# Editing a Minibinder Against an Outer Membrane Beta-Barrel

A serine, offering a hydroxyl group amid largely hydrophobic strands, marked the binding site on the target, a bacterial outer membrane protein beta-barrel domain-containing protein. The binder was a 63-residue minibinder that met those strands with two helices and their connecting loop.

Target sequence: MKKLGMFFIISLLLSSSSYARSDKNKTFGLMVMGNFQLIDTTPNLDPGYGGGLYFDYRFNQRFSITADAWLATHDGEGSSDGDNSIELLGIPTVTLKYYFMKDEASNWDPYAGIGVGLYALTEGSVENGTNGFGLGAQIDVGFDYYFNNSISAGFAGIFHSVGIVHSLGDGGSDSSAILPFSVVGKVGYHF

Starting binder sequence: DEEEEEEKLEKLMEKLMPILLDAAIKIFKVTIEGSGNVFEKVLEILIDAYKKIAKAIKEYAEQ

The two are predicted to dock like this:
């Protein structure tokens, strides 16, 4: 098991030595994330974790667009009944990315991005759980590292800013804001 | 012709980025301030950004 894992890692490193960045324009990948609320809002979310999928289309050396869908679970501020979970979803979020480095000689491909998205907030097994629908923006800063022409790994920090609405009876509404920060690890298949 | 089409697309993306940045900054401001109906304020900002993006895409398509 350890020998197979080490062989895989060594093979990835050897593959990356032959070419800096992928010349493929499509990527499908997986994400894992930790979410943290850096600014107090109401509701205030405890740290959470989750994962998702992304698809990226690279237009050129400078720009790509990413669509992603993810789910993160957070502990709710609960009563003594035991903790309830709060699910935060981005479905979809779409980001326009700008890649800083022109030179394809580097295996590193850093970027910044600006996106918008649809968000949902649901309370899991909460009695009379409250659902919210959100609209927001995100600012991404991250990088991809290319192992070879097909496989990359990446890391990103994402600042989200989301306005959420919860429907009330009689056509009234209650609104709130959340500003989560996501730390994202990702792996991508380029094709 | 492919080189010319790529150049046009890149110019479109360069025009879109400031529109998105302005919208994101405004959204961050209203969510941090947290006063009034934040959702409606975010919606208004996104509608304004959509109008600007639609105009930019229309101009790109007419080239």
């Amino acid at each position: 098991m350890k020998k197979l894992g080490m062989f895989f890692i060594i093979s990835l490193l050897l593959s990356s030595s032959s070419y800096a960045r992928s010349d493929k324009n499509k990527t499908f990948g997986l994400m894992v994330m930790g979410n943290f609320q850096l600014i107090d809002t109401t509701p205030n979310l405890d740290p959470g974790y989750g994962g998702g999928l992304y698809f990226d289309y690279r237009f050129n050396q400078r720009f790509s667009i990413t669509a992603d869908a993810w789910l993160a679970t957070h502990d709710g501020e609960g009563s003594s009944d035991g903790d309830n979970s709060i699910e935060l979803l981005g479905i979809p979020t779409v980001t326009l990315k700008y890649y800083f480095m022109k030179d394809e000689a580097s295996n590193w491909d850093p970027y910044a991005g600006i996106g918008v998205g649809l968000y949902a907030l649901t309370e899991g097994s909460v009695e009379n759980g409250t659902n919210g629908f959100g609209l927001g923006a995100q600012i991404d800063v991250g990088f991809d590292y290319y192992f070879n022409n097909s496989i990359s790994a990446g890391f990103a920090g994402i600042f989200h800013s989301v306005g959420i609405v919860h429907s009330l009876g009689d056509g009234g509404s209650d609104s709130s804001a959340i500003l989560p920060f996501s730390v994202v690890g990702k792996v991508g298949y380029h094709f | 012709d492919e080189e010319e089409e790529e150049e046009k697309l890149e110019k479109l993306m360069e025009k879109l980025m400031p529109i998105l940045l302005d919208a994101a900054i405004k959204i961050f401001k209203v969510t941090i301030e947290g006063s009034g109906n934040v959702f409606e304020k975010v919606l208004e900002i996104l509608i304004d950004a959509y109008k600007k993006i639609a105009k930019a895409i229309k101009e790109y398509a007419e080239q």

All structures and binding effects described here were computed, and none was measured.

At the start, the early part of binder helix 1 lay against target F59, F63 and L96, while its later turns reached the serine, S161. The binder's loop approached target S175, and helix 2 covered target L135. Each trial made one edit to the parent sequence, meaning the best design up to that point.

## Trial 1: E14M

In comparison to the parent sequence, the binder carrying E14M showed a large gain in predicted affinity. This helix 1 position rested against target F63 both before and after the edit. Methionine probably suited the aromatic ring better because it supplied a flexible, nonpolar surface without a carboxylate that is costly to shield from water. E14M was carried forward.

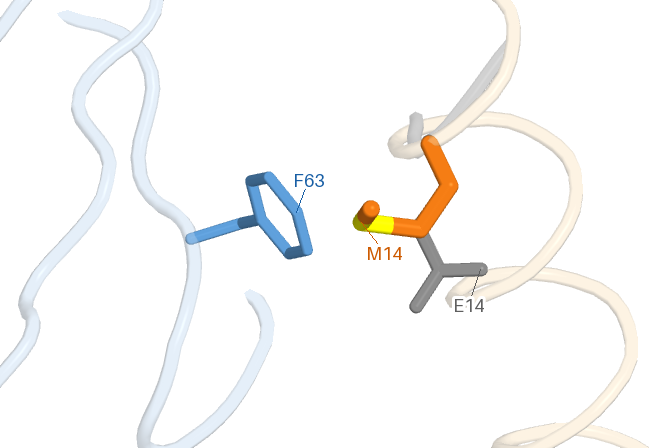
Binder edit E14M beside target F63, with the old side chain in gray, the new one in orange and the target in blue. The close-ups each come from a single predicted structure, whose polar contacts are dashed; only those that persist from model to model count as bonds in the text.

## Trial 2: I27N

It seemed that I27N left predicted affinity higher. Like isoleucine, asparagine at this helix 1 position touched target A137 and hydrogen-bonded through its backbone to target S161. It also added bonds to the serine's backbone and side chain. Elsewhere, the backbone of binder F28 gained a bond to S161, and binder L46 lost contact with target V116.

An amide can both donate and accept hydrogen bonds, which plausibly matched this polar spot. I27N joined the parent sequence.

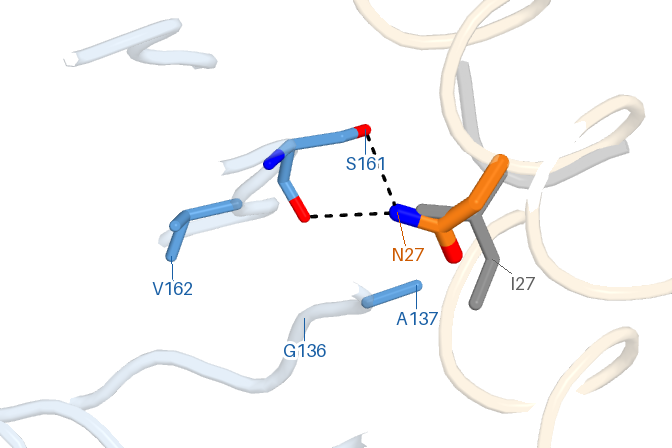
Binder edit I27N with target G136, A137, S161 and V162.

## Trial 3: V42H

When binding was modelled for V42H, the result was a loss relative to the parent sequence. Valine in helix 2 had leaned on target L135, whereas histidine touched target V162 and G163 and hydrogen-bonded to S161. Binder V38 gained contact with target A177, but binder N27 and F28 lost bonds to S161. Histidine may have competed for an already well-paired serine. The edit was discarded.

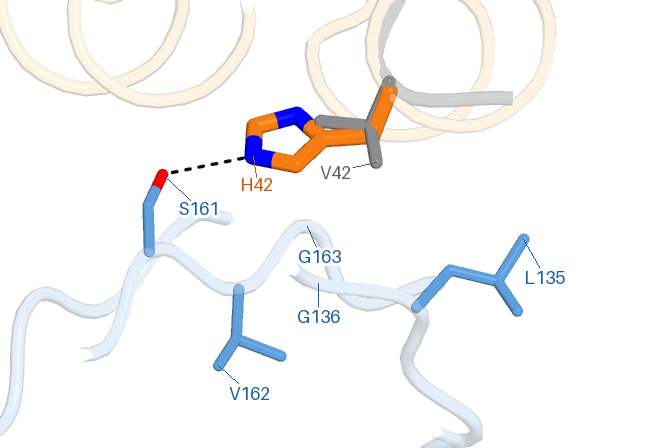
Binder edit V42H among target L135, S161, V162 and G163.

## Trial 4: V38I

Once V38I was introduced, the binder was predicted to be neither tighter nor weaker. Isoleucine, at the start of helix 2, kept the backbone hydrogen bond to target S175 and reached target S176 and A177. Losses elsewhere may have offset this: binder F28 and N37 gave up bonds to target S161 and S175, respectively, and binder F39 left target G163. Valine stayed.

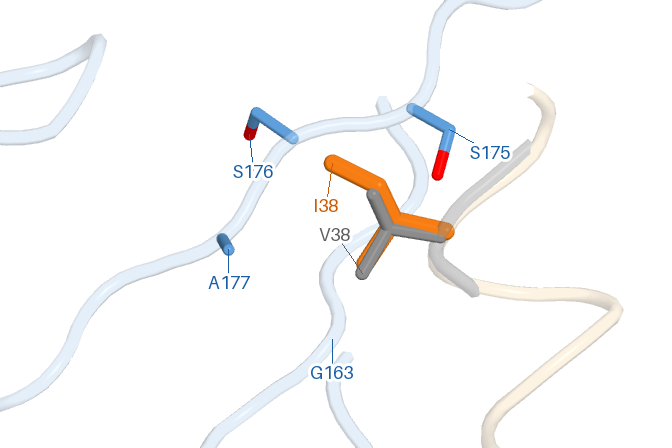
Binder edit V38I near target G163, S175, S176 and A177.

## Trial 5: F28P

Compared with the parent sequence, the F28P binder showed a large loss of predicted affinity. Phenylalanine had nestled among target I139, F159, H160, S161 and L179, but the variant could not be placed reliably on the target. Proline lacks a backbone amide hydrogen and restricts backbone geometry, so it may have distorted helix 1 right beside binder N27. The edit was rejected.

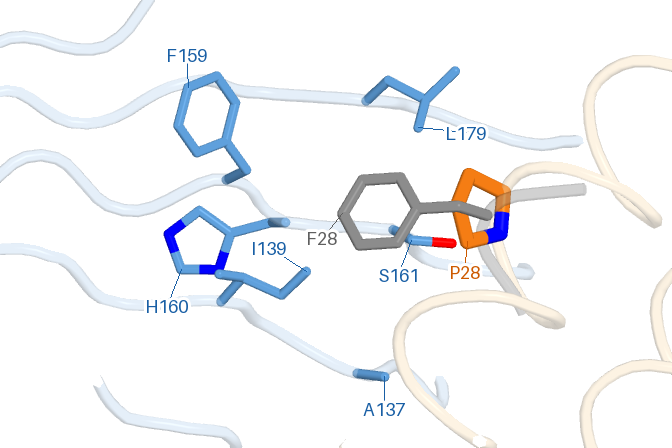
Binder edit F28P, overlaid on the parent's pose, with target I139, F159, H160, S161 and L179.

## Trial 6: L46I

L46I appeared to leave computed affinity lower. Leucine in helix 2 had sat against target L135 and G136, which isoleucine only grazed. The two side chains are isomers, but isoleucine branches nearer the backbone and probably placed less bulk where the target could meet it. Leucine was retained.

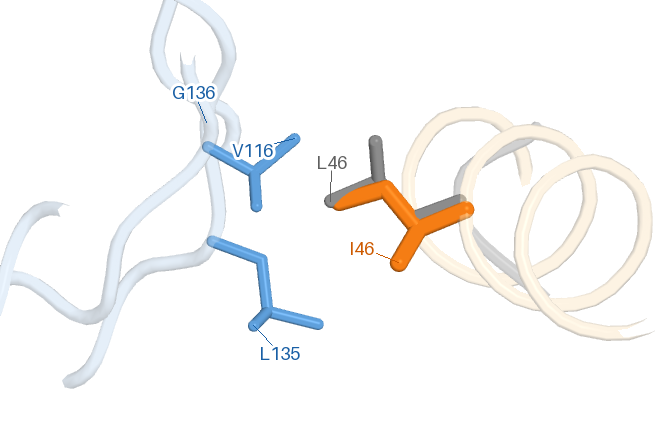
Binder edit L46I facing target V116, L135 and G136.

## Trial 7: T31N

Predicted binding was examined for T31N, and the result was parity with the parent sequence. This helix 1 position kept its hydrogen bond to target S161 and its contact with A177, but no longer packed against S161 or L179. Binder N27 and F28 each lost a bond to S161, and binder I32 left target I39. Binder V38 settled against target S175, S176 and A177, perhaps compensating. Threonine stayed.

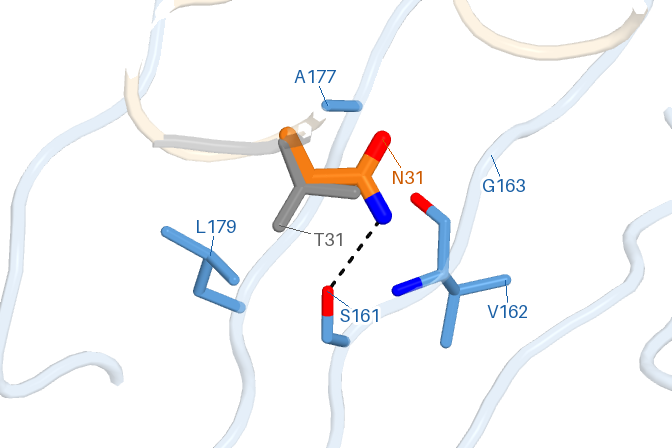
Binder edit T31N beside target S161, A177 and L179.

## Trial 8: E10L

Once E10L was introduced, the design became a far weaker binder in the prediction. Glutamate in helix 1 had hydrogen-bonded to target N60 while touching target F63. No dependable bound arrangement emerged for the variant, so its contacts were unknown. Leucine's side chain cannot hydrogen-bond, which suggested that N60 needed a polar partner. The edit was dropped.

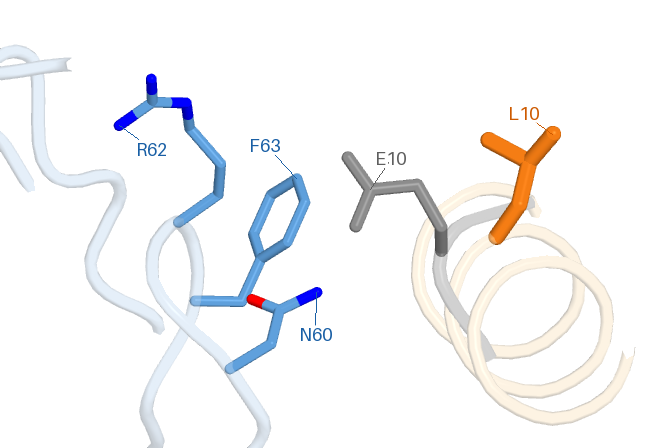
Binder edit E10L with target N60, R62 and F63.

## Trial 9: E10N

In comparison to the parent sequence, the binder carrying E10N showed a gain in predicted affinity. Asparagine preserved the bond to target N60 and the contact with target F63, while binder F28 lost its backbone bond to target S161. These contacts did not explain the gain. Taken with E10L, the result suggested that polarity mattered here and that a shorter, neutral side chain supplied it better. E10N was carried forward.

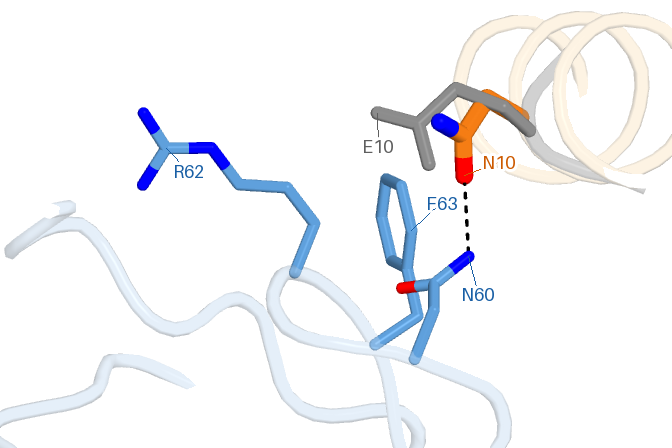
Binder edit E10N with target N60, R62 and F63.

## Trial 10: N27R

It seemed that N27R left predicted affinity far lower. Asparagine had fitted against target A137 and bonded to target S161, whereas the arginine variant yielded no trustworthy placement. A long, charged side chain was probably hard to house in a space that had accepted the more compact isoleucine and asparagine. N27 remained.

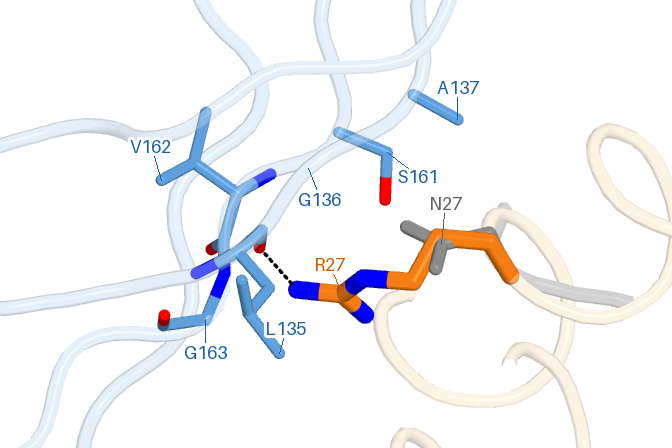
Binder edit N27R among target L135, A137, S161 and V162.

## Trial 11: S35G

For S35G, modelled binding came out level with the parent sequence. Neither serine nor glycine at this loop position made lasting contact with the target, and any flexibility that glycine added had no evident effect. The edit was not adopted.

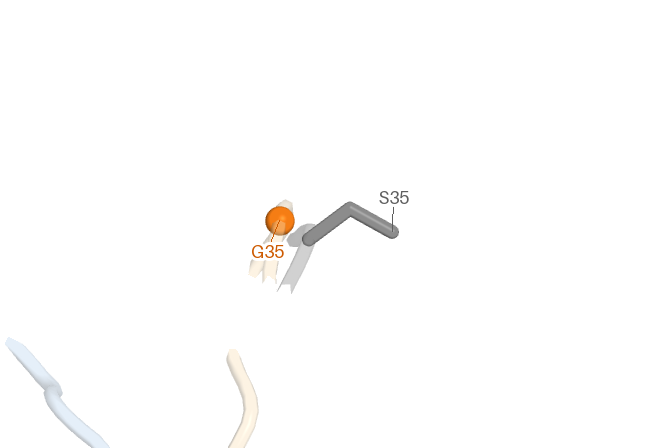
Binder edit S35G, with no target residue near enough to be drawn.

## Trial 12: V38A

With V38A in place, the design became a weaker predicted binder. Alanine kept the backbone bond to target S175, and binder F39 and E40 gained bonds to that serine. However, binder N37 lost its own bond there, and binder N27 lost its bond to the backbone of target S161. Since isoleucine had been tolerated, some bulk at position 38 may have helped seat this region. Valine was kept.

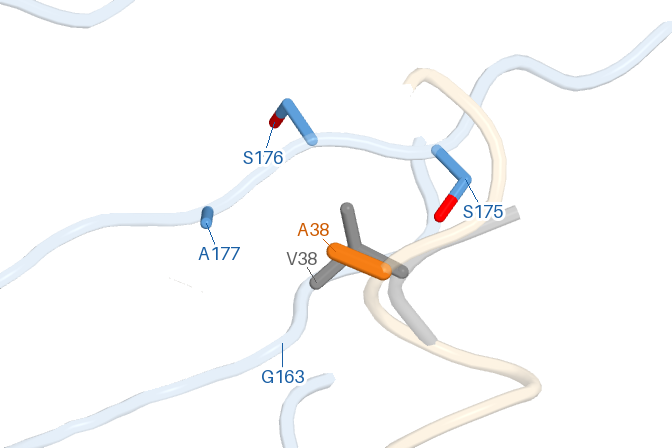
Binder edit V38A near target G163, S175, S176 and A177.

## Trial 13: F28I

Compared with the parent sequence, the F28I binder showed essentially no change in predicted affinity. Isoleucine merely brushed target I139 and S161, giving up the ring's broad contact. Binder I32 left target L179, and binder N27 gained packing against S161 while losing its bond to that residue's backbone. The ring apparently contributed less than its footprint implied. The parent sequence stood.

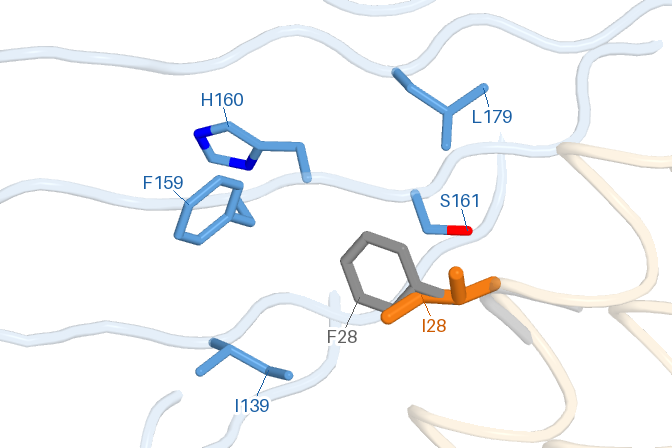
Binder edit F28I with target I139, F159, H160, S161 and L179.

## Trial 14: F39M

F39M appeared to leave computed affinity much lower. Phenylalanine in helix 2 had covered target F133, G134, L135, G163, I164 and V165. Methionine retained all but F133, and binder L43 lost contact with target L135. Glycines leave shallow hollows on a sheet, and a rigid, flat ring probably filled this one, and met F133, better than a flexible chain could. The edit was discarded.

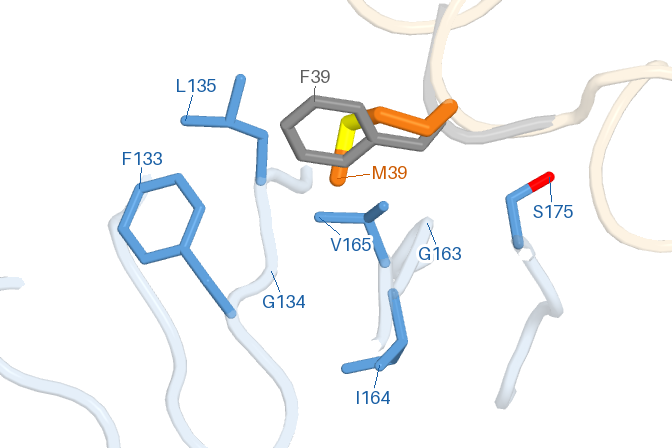
Binder edit F39M over target F133, G134, L135, G163, I164 and V165.

## Trial 15: F28S

When binding was modelled for F28S, the result was parity with the parent sequence. Of the ring's former partners, serine only skimmed target S161. Binder N27 and T31 each lost a bond to S161, and T31 left target L179. Meanwhile, binder V38 reached target A177, and the backbone of binder F39 bonded to target S175.

Tolerance of both serine and isoleucine suggested that proline's penalty had come from its effect on the backbone. Phenylalanine stayed.

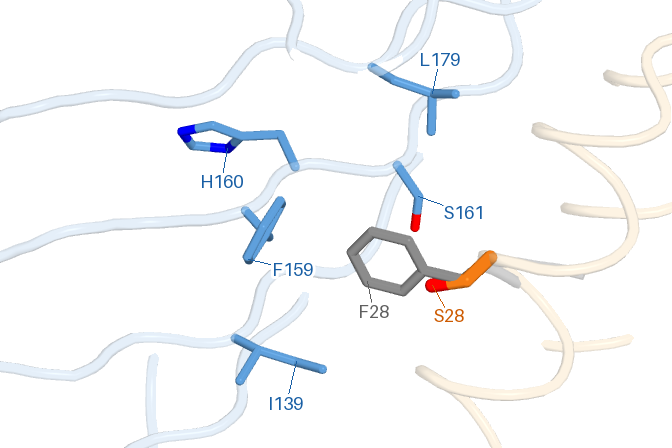
Binder edit F28S with target I139, F159, H160, S161 and L179.

## Trial 16: E6Q

Once E6Q was introduced, predicted binding became neither tighter nor weaker. Glutamate early in helix 1 had touched target N60, and glutamine hydrogen-bonded to it. Such a bond may have been worth little more than the bonds to water it replaced. The edit was not kept.

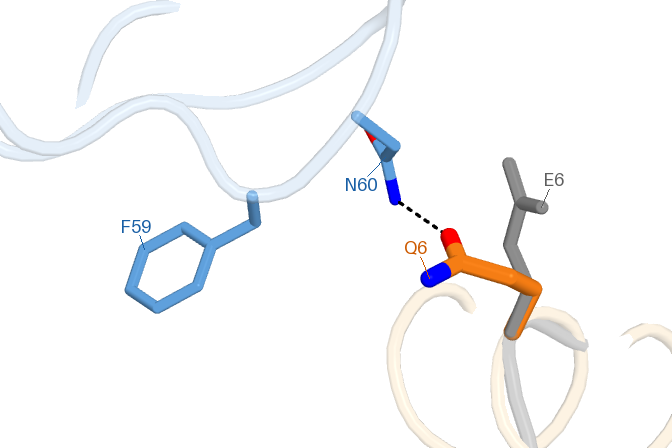
Binder edit E6Q beside target F59 and N60.

## The resulting design

The best design combined E10N, M14 from the E14M edit, and I27N, and it was predicted to bind far better than the starting binder, with a confidently modelled interface.

Final binder sequence: DEEEEEEKLNKLMMKLMPILLDAAIKNFKVTIEGSGNVFEKVLEILIDAYKKIAKAIKEYAEQ

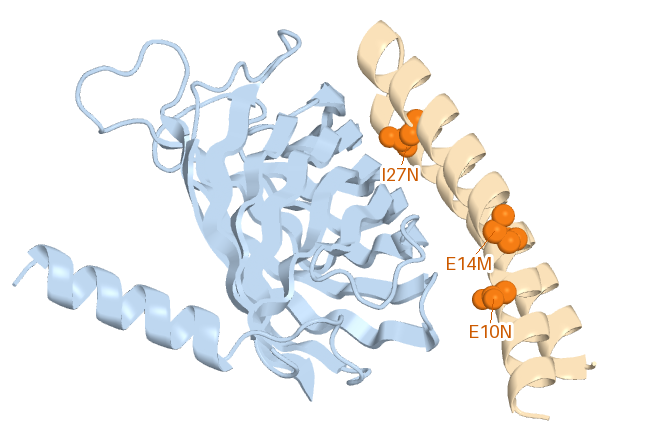
The whole final complex, with the target in pale blue, the binder in pale orange and the side chains that differ from the start as orange spheres.

## What this target wanted from a binder

The predictions favored a broad nonpolar face with closely matched shapes: binder M14 against target F63, aromatic binder F39 over target G134 and G163 beside F133, and binder L46 against target L135. Binder L9, M13, M17, L20, L21 and L43 extended that face, although none was tested. Position 38 did best with valine or isoleucine, and position 42 did better with valine than histidine.

At the polar spots, the predictions favored compact, neutral amides, with binder N10 meeting target N60 and binder N27 meeting target S161. Binder positions 6, 31 and 35 tolerated the edits tried, and position 28 accepted isoleucine or serine despite the extensive contacts of its original ring.

The binder edits to avoid most, by predicted affinity, were leucine at 10, arginine at 27, proline at 28 and methionine at 39, and glutamate at 14 was also far inferior to methionine. Histidine at 42, alanine at 38 and isoleucine at 46 carried smaller but clear predicted costs.